# Swapping antibody residues against Mycoredoxin 1

The target was Mycoredoxin 1 from Corynebacterium: MSDPVTIYMTDWCPFCKKLISNLDRTETPYTLINVDEDTEAATWVESVNEGNRVVPTVRYSDGTHATNPPAGDVRGKHAELSA

The starting antibody Fv, with each chain numbered sequentially: VH: QVQLQESGAELMKPGASVKLSCKTSGYTFTDYFMEWLKQRPGHGLEWVGEIDPDDGETKYNEKFKGRATFTADTSSNMAYMQLSSLTTEDSAIYYCARSSLENFGDLDYWGQGTSVTVSS VL: DIVMTQSPSSLSVSAGEKVTLSCKSSQSLFFSAFNVYTLAWYQQKPGQAPKLLIYGASTRASGVPDRFTGSGSGTDFTLTISSVQAEDLAVYYCQNYHKGTYTFGAGTKLELK

Predicted complex (target, then binder):
């Protein structure tokens, strides 16, 4: 079972690290996909960001996504999807 | 040019509360977690907790939970720590430090430290 | 919580000698998603705040001389000073980060003979 929250990221991205650190602090579970290592994931990220590889991009289990969302939005969406 | 400047030394009585400040400059205050640390003479460093100035979210070391309160004022780029119900065990130097985004949990800039002395 | 154990508690060496400081954690500090260790080393000179030396177990922070080398993996980490200088008189702390929690070792005091 995948988590309700999937974070498309790179291992050098400061905003990715901030988001992940925030979610860890509140024990909000997530799955990470590194777009530098996964061509299919990179293509999807580009497809939802006007052709640009924007990270972090978050995909939710209900099929919606958010580009560079604040940690509070991710926590709120996770709570909705886990209810 | 990143600077964290802490408030001056505090002389306190047992049972009182103290509020320490950390003025930041040279970077975007809301982009980084702010950490608070305690160092008693002859003892090592102890993490008190942290605040994310962006949304006010806090996390406390269990040892200080209920006595420590972190706040942040983004209009003045100030972080604050309040510590209540002081005892002589709280006599220490307290640091604010910024958590870097180069890795996880590395504290790349530190304040100069605030000495708190609690004596009966 | 993760326990950080540093050894020795103090040591005294002559300038120019090589020293190795040990830091051991009670659990692996590997964050596999980023392929990094969440282990840092700090130098605290007398009367000063700590200064970041090494992050990610082996990456030198900006401005840190290359005589300082961090190494190790899993639970066992070392800080090596290849040729100790007079200005290296300090206490050295290792520190981990794990799920939003920070833990420091007790420190190793380096003295010059």

All structures and binding effects described here were predicted by computer, not measured in a lab.

## Heavy-chain p.Glu50Asp

Heavy-chain Glu50, in CDR-H2, lay against target Arg25 and formed a salt bridge with it. Shortened to aspartate, it gave a variant that outperformed the starting design by a wide margin in silico and became the baseline.

Asp50 kept both interactions, while Arg25 gained a salt bridge to heavy-chain Glu35 and a hydrogen bond to light-chain Tyr102. The shorter acid may have let the arginine settle further in among the antibody's residues.

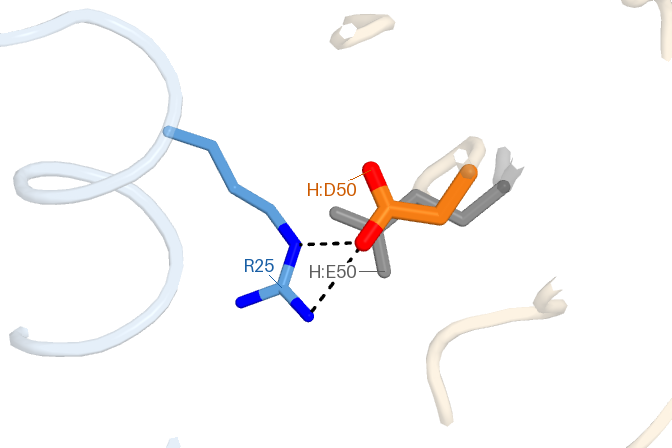
Heavy-chain p.Glu50Asp beside target Arg25, with the old side chain in gray, the new one in orange and the target in blue. These views use one predicted model apiece and draw its polar contacts as dashes; the text goes by what most predictions agree on, which may be fewer bonds.

## Heavy-chain p.Ser99Arg

In CDR-H3, heavy-chain Ser99 had no consistent contact with the target. The arginine variant outperformed the baseline in silico and replaced it.

The contacts offered little explanation. Arg99 put a positive charge near the equally positive target Arg25, which lost its new links to heavy-chain Glu35 and light-chain Tyr102. A backbone hydrogen bond appeared between heavy-chain Glu57 and Arg25, so a rearrangement may have offset the repulsion.

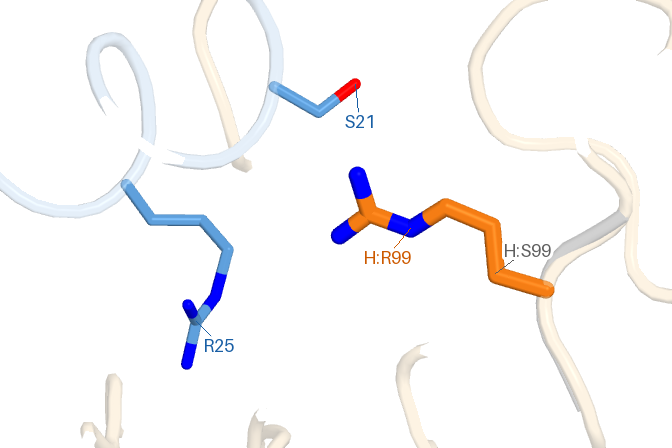
Heavy-chain p.Ser99Arg with target Ser21 and Arg25.

## Heavy-chain p.Phe104Glu

Further along CDR-H3, heavy-chain Phe104 rested against target Lys17 and Ile20. With glutamate there, the design underperformed in silico, and the swap was dropped.

Glu104 hydrogen-bonded to target Ser21, but it gave up the ring's packing and sat near the negative target Asp24. Either cost could have outweighed the new bond.

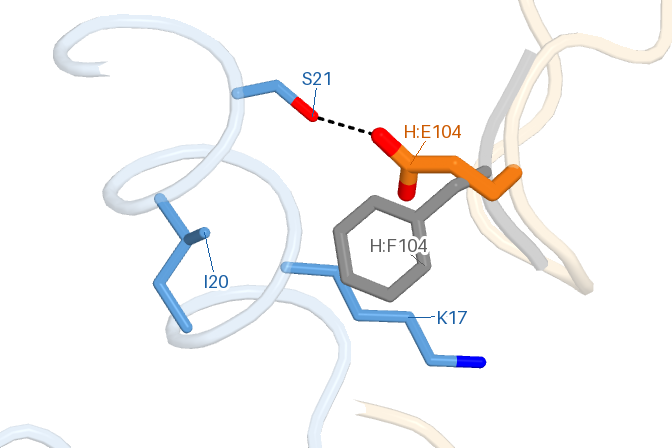
Heavy-chain p.Phe104Glu with target Lys17, Ile20 and Ser21.

## Heavy-chain p.Arg99Tyr

This swap put a neutral aromatic in place of heavy-chain Arg99, whose charge lay near target Arg25. The variant underperformed in silico, so arginine stayed.

Tyr99 touched and hydrogen-bonded to target Ser21, and the like-charge pairing was gone. That looked favorable and left the result unexplained, though a rigid ring may have fitted less easily than a flexible chain.

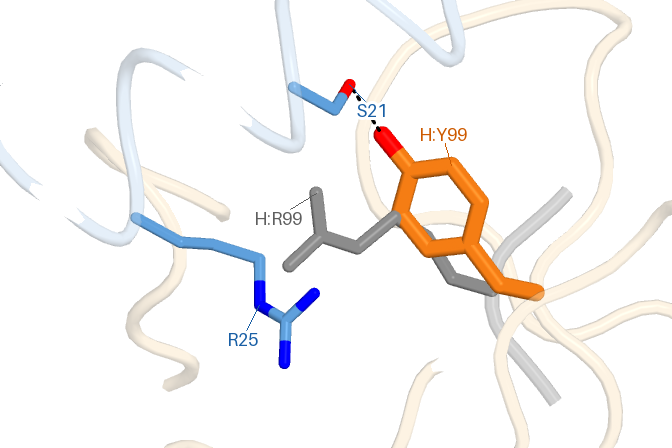
Heavy-chain p.Arg99Tyr with target Ser21 and Arg25.

## Heavy-chain p.Asp50Ala and p.Asn103Thr

Heavy-chain Asp50 held a salt bridge to target Arg25, whereas heavy-chain Asn103, in CDR-H3, only grazed target Lys17. Changed to alanine and threonine respectively, they produced a variant that badly underperformed in silico and was discarded.

The complex could not be modelled reliably, so no new contacts could be read. Removing the acid beside Arg25 was the likelier cause, but neither swap was tried alone.

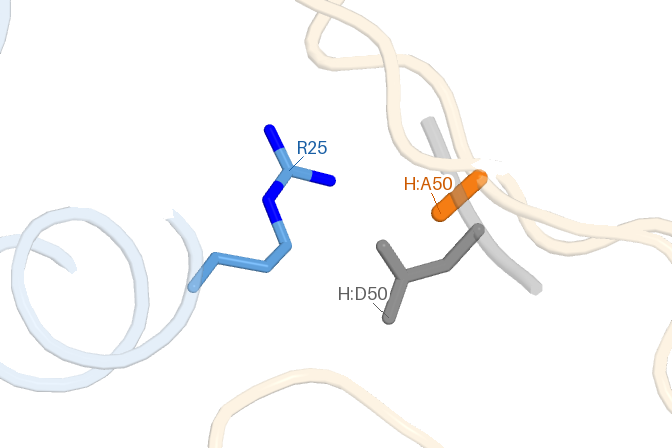
Heavy-chain p.Asp50Ala with target Arg25.

## Light-chain p.Phe31Tyr and p.Phe34Pro

Both swaps fell in CDR-L1, where light-chain Phe31 touched target Leu32 and light-chain Phe34 covered target Met9, Asp11, Lys17 and Ile20. The pair underperformed the baseline in silico and was not kept.

Tyr31 traded its leucine contact for a hydrogen bond to target Asp24, Pro34 reached only Asp11, and heavy-chain Glu57 came away from target Thr26. Lost hydrophobic packing probably mattered, although the two swaps could not be separated.

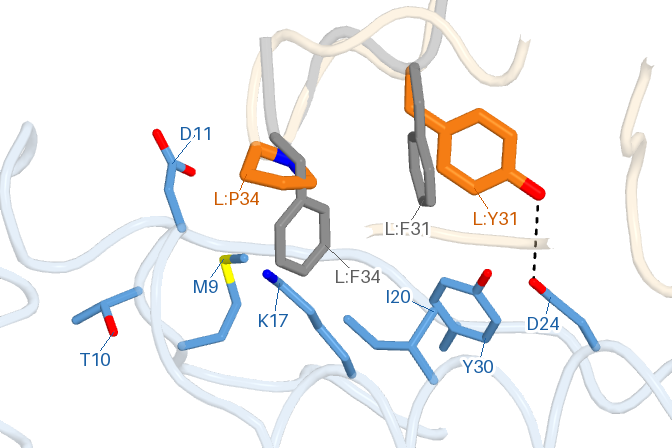
Light-chain p.Phe31Tyr and p.Phe34Pro with target Met9, Thr10, Asp11, Lys17, Ile20, Asp24 and Tyr30.

## Heavy-chain p.Phe104Tyr and light-chain p.Gly100Ser

Each swap added a hydroxyl. Heavy-chain Phe104 had leaned on target Lys17 and Ile20, while light-chain Gly100, in CDR-L3, had merely brushed target Asp24 and Arg25. Together the swaps outperformed the baseline in silico, and both were carried forward.

Tyr104 lay against target Lys17 and Ser21, hydrogen-bonding to the serine's side chain and backbone. Ser100 nestled against Arg25 and bonded to the backbone of both Asp24 and Arg25. Heavy-chain Leu101 and Asn103 also gained backbone hydrogen bonds to Lys17, and light-chain Phe34 reached target Cys16. Neutral hydroxyls seemed to suit this polar stretch of helix, though neither swap could take the credit alone.

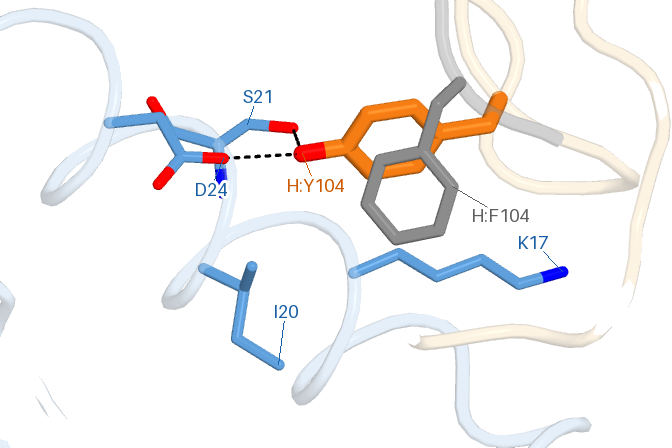
Heavy-chain p.Phe104Tyr with target Lys17, Ile20, Ser21 and Asp24.

## Light-chain p.Phe34Trp

Light-chain Phe34 now touched target Met9, Asp11, Cys16, Lys17 and Ile20. Enlarged to tryptophan, it underperformed sharply in silico, and phenylalanine remained.

Trp34 kept these contacts except Asp11, but hydrogen bonds were lost from heavy-chain Asn103 to Lys17 and from heavy-chain Tyr104 to target Ser21. The bigger ring may have nudged the target away from CDR-H3. With the earlier proline variant, this suggested a site sized for phenylalanine.

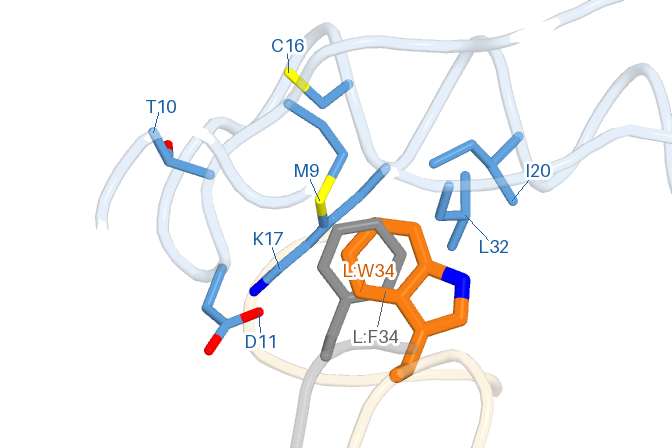
Light-chain p.Phe34Trp with target Met9, Thr10, Asp11, Cys16, Lys17, Ile20 and Leu32.

## Heavy-chain p.Asp54Glu and light-chain p.Ser100Gly

Heavy-chain Asp54, in CDR-H2, skimmed target Lys18, and light-chain Ser100 bonded to the backbone of target Asp24 and Arg25. Lengthening the first and reverting the second underperformed in silico, leaving the baseline unchanged.

Glu54 gained a salt bridge to Lys18, but Gly100 kept only a faint contact with Arg25. Target Ser21 lost a hydrogen bond to heavy-chain Tyr104 and gained one to light-chain Tyr97. The result hinted that the serine's bonds were valuable, without isolating them.

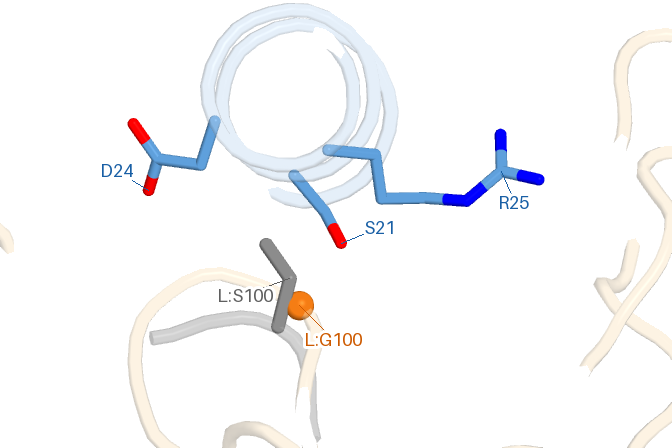
Light-chain p.Ser100Gly with target Ser21, Asp24 and Arg25.

## Heavy-chain p.Lys59Phe and light-chain p.Ser100Phe

Heavy-chain Lys59, in CDR-H2, and light-chain Ser100 both bordered target Arg25, with the serine also bonding to the target backbone. Making both phenylalanine yielded a variant that underperformed by a long way in silico and was set aside.

Phe59 met target Arg25 and Thr26, while Phe100 met target Ser21, Asn22 and Arg25 without the serine's hydrogen bonds. Heavy-chain Phe33 lost Ser21 and Arg25, and heavy-chain Asp52 lost its bond to Asn22. Heavy-chain Asp31 and Glu102 picked up target Phe15 and Pro14, respectively. The added bulk, from either ring or both, apparently shifted the pose.

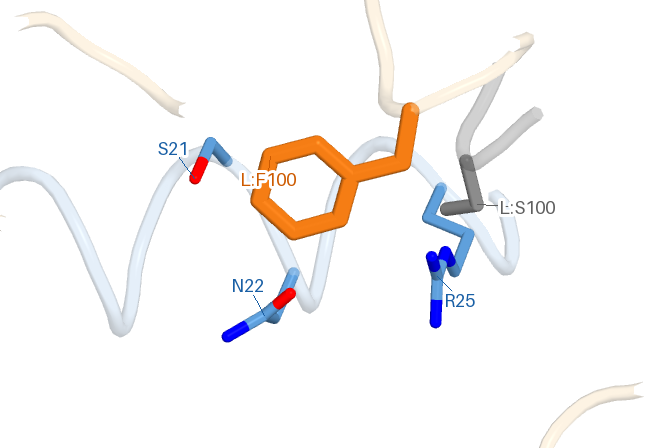
Light-chain p.Ser100Phe with target Ser21, Asn22 and Arg25, the old binder overlaid on the new pose.

## Heavy-chain p.Asp52Trp

From CDR-H2, heavy-chain Asp52 formed a salt bridge with target Lys18 and a hydrogen bond with target Asn22. Tryptophan underperformed it in silico and was not adopted.

Trp52 touched the same residues but made neither polar interaction. Lys18 found a salt bridge to heavy-chain Asp31, yet lost its contacts with heavy-chain Thr30 and Phe33. The large ring probably displaced a lysine that the small acid had held in position.

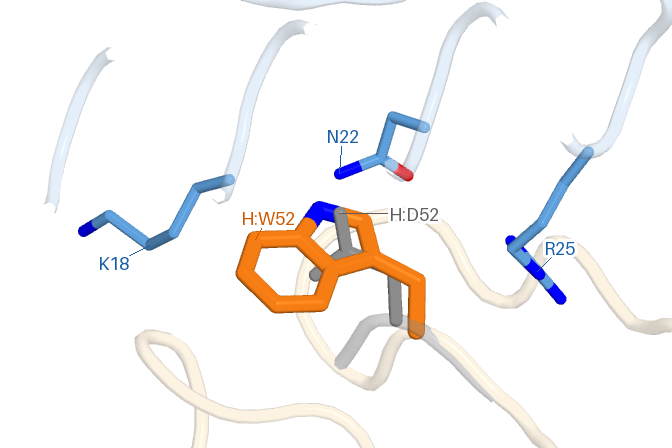
Heavy-chain p.Asp52Trp with target Lys18, Asn22 and Arg25.

## Heavy-chain p.Phe33Met

Heavy-chain Phe33, in CDR-H1, spanned target Lys18, Ser21, Asn22 and Arg25 along one face of a helix. In silico, the methionine variant underperformed, and the baseline stood.

Met33 reached only Arg25. Heavy-chain Glu57 also lost target Thr26, and heavy-chain Tyr104 lost a hydrogen bond to Ser21. Being hydrophobic was apparently not enough, as the broad, flat ring seemed to support successive turns of the helix.

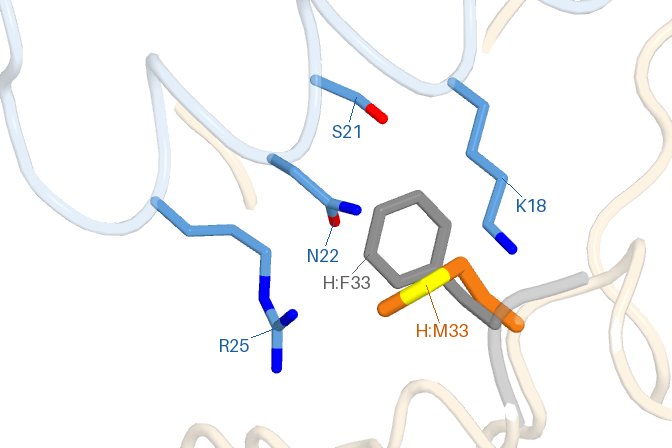
Heavy-chain p.Phe33Met with target Lys18, Ser21, Asn22 and Arg25.

## Heavy-chain p.Asp31Glu

Also in CDR-H1, heavy-chain Asp31 had only glancing contact with target Phe15 and Lys18. The glutamate variant performed about level with the baseline in silico, so aspartate was retained.

Glu31 did no more than brush Lys18. A conservative swap at so lightly engaged a position presumably had little to alter.

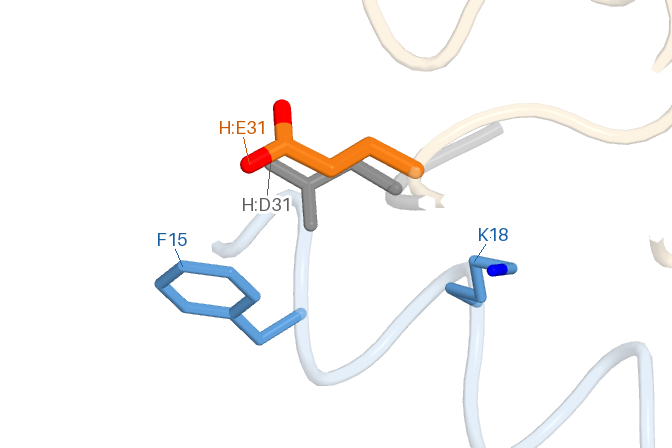
Heavy-chain p.Asp31Glu with target Phe15 and Lys18.

## Light-chain p.Tyr97Ala

Light-chain Tyr97, in CDR-L3, made only slight contact with target Arg25. Trimmed to alanine, it underperformed severely in silico, and tyrosine stayed.

Ala97 had no lasting target contact. Although light-chain Phe31 gained target Ile20, light-chain Phe34 lost target Cys16, and hydrogen bonds disappeared from heavy-chain Leu101 to target Lys17 and from light-chain Ser100 to the Arg25 backbone. The tyrosine may have braced the surrounding loops, a role its own target contact would not reveal.

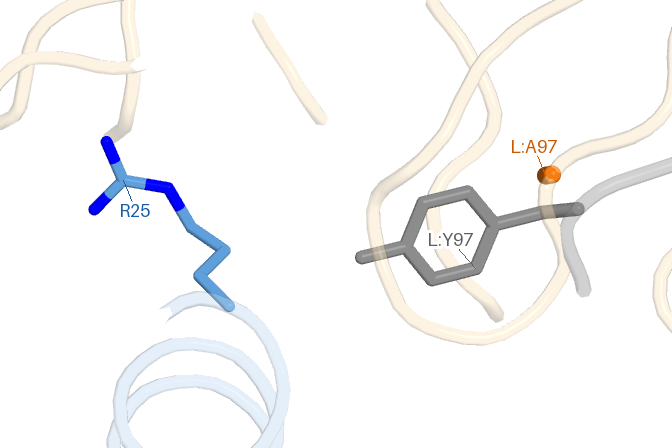
Light-chain p.Tyr97Ala with target Arg25.

## Heavy-chain p.Arg99Gly

In this baseline, heavy-chain Arg99 hydrogen-bonded to target Ser21 while still sitting near target Arg25. Glycine greatly underperformed it in silico and was rejected.

Gly99 did not engage the target. Light-chain Ser100 switched its hydrogen bond from the backbone of Arg25 to that of Ser21, and heavy-chain Leu101 lost its bond to target Lys17. Since serine, tyrosine and glycine all trailed arginine, its long, flexible side chain may have filled this space and supported CDR-H3 in a way the others could not.

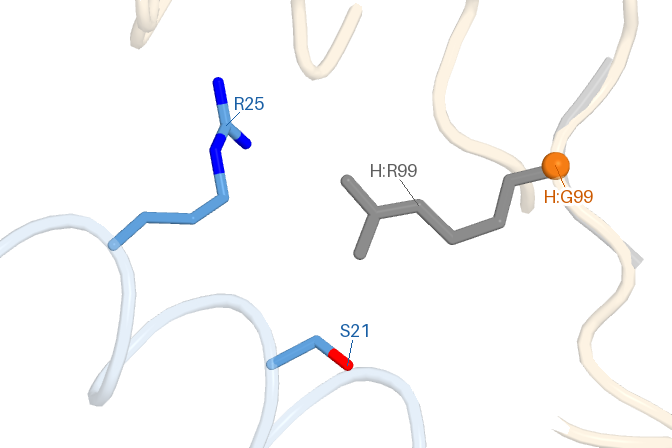
Heavy-chain p.Arg99Gly with target Ser21 and Arg25.

## Heavy-chain p.Leu101Phe

Heavy-chain Leu101, in CDR-H3, sat against target Pro14 and Lys18, with a backbone hydrogen bond to target Lys17. Phenylalanine roughly matched it in silico, and the baseline kept leucine.

Phe101 touched Pro14, Lys17 and Lys18 but lacked that bond. Heavy-chain Asn103 lost its own bond to Lys17, and light-chain Ser100 lost the one to target Arg25. Extra packing, and heavy-chain Arg99 no longer lying close to Arg25, may have balanced those losses.

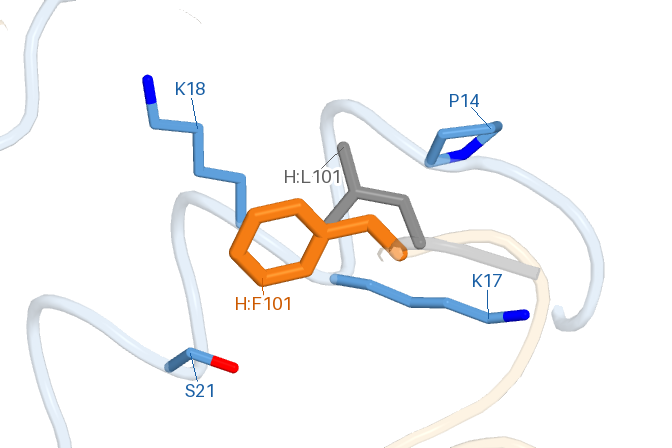
Heavy-chain p.Leu101Phe with target Pro14, Lys17, Lys18 and Ser21.

## Heavy-chain p.Tyr32Asp

Heavy-chain Tyr32, in CDR-H1, just grazed target Lys18. The aspartate variant underperformed in silico and was not carried forward.

Asp32 also only grazed the lysine, forming no salt bridge, while target Ser21 traded a hydrogen bond to heavy-chain Tyr104 for one to light-chain Tyr97. These changes did not clearly explain the drop, though the ring may have helped shape the loops.

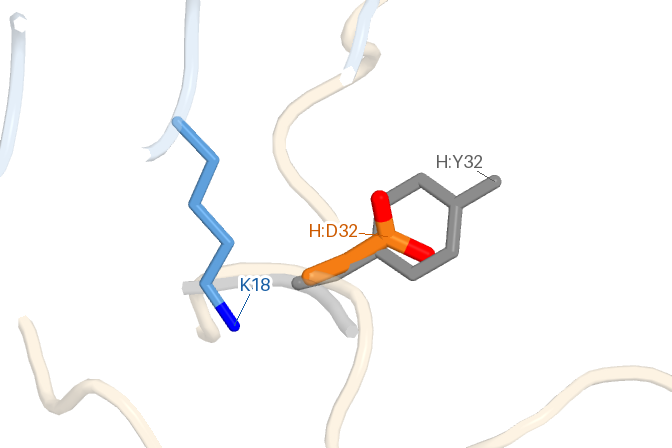
Heavy-chain p.Tyr32Asp with target Lys18.

## The resulting design

The best design combined heavy-chain p.Glu50Asp, p.Ser99Arg and p.Phe104Tyr with light-chain p.Gly100Ser. It far outperformed the starting antibody in silico, and its interface was predicted with confidence.

Its sequence was: VH: QVQLQESGAELMKPGASVKLSCKTSGYTFTDYFMEWLKQRPGHGLEWVGDIDPDDGETKYNEKFKGRATFTADTSSNMAYMQLSSLTTEDSAIYYCARRSLENYGDLDYWGQGTSVTVSS VL: DIVMTQSPSSLSVSAGEKVTLSCKSSQSLFFSAFNVYTLAWYQQKPGQAPKLLIYGASTRASGVPDRFTGSGSGTDFTLTISSVQAEDLAVYYCQNYHKSTYTFGAGTKLELK

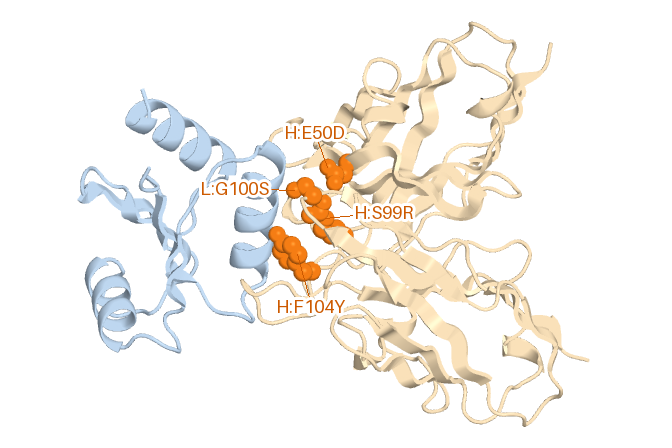
The whole final complex, with the target in pale blue, the binder in pale orange and the side chains that differ from the start as orange spheres.

## What Mycoredoxin 1 wants from a binder

The predictions favored an interface centered on the target's helical stretch from Pro14 to Thr26, with short acids meeting its positive charges: heavy-chain Asp50 at target Arg25 and heavy-chain Asp52 at target Lys18 and Asn22. Heavy-chain Asp55 also paired with target Arg75, though it was never varied.

Phenylalanine was preferred at heavy-chain 33, across the helix face, and at light-chain 34, over the patch around target Met9, Cys16 and Ile20. Neutral hydroxyls were favored as a pair, with heavy-chain Tyr104 at target Ser21 and light-chain Ser100 at the backbone of target Asp24 and Arg25. Heavy-chain 101 accepted leucine or phenylalanine, and heavy-chain 31 took either acid.

The models argued against an acid at heavy-chain 104 near target Asp24, tryptophan at heavy-chain 52 or light-chain 34, and paired bulky rings around target Arg25. They also favored keeping heavy-chain Arg99 despite its charge, and heavy-chain Tyr32 and light-chain Tyr97 despite how little of the target they touched.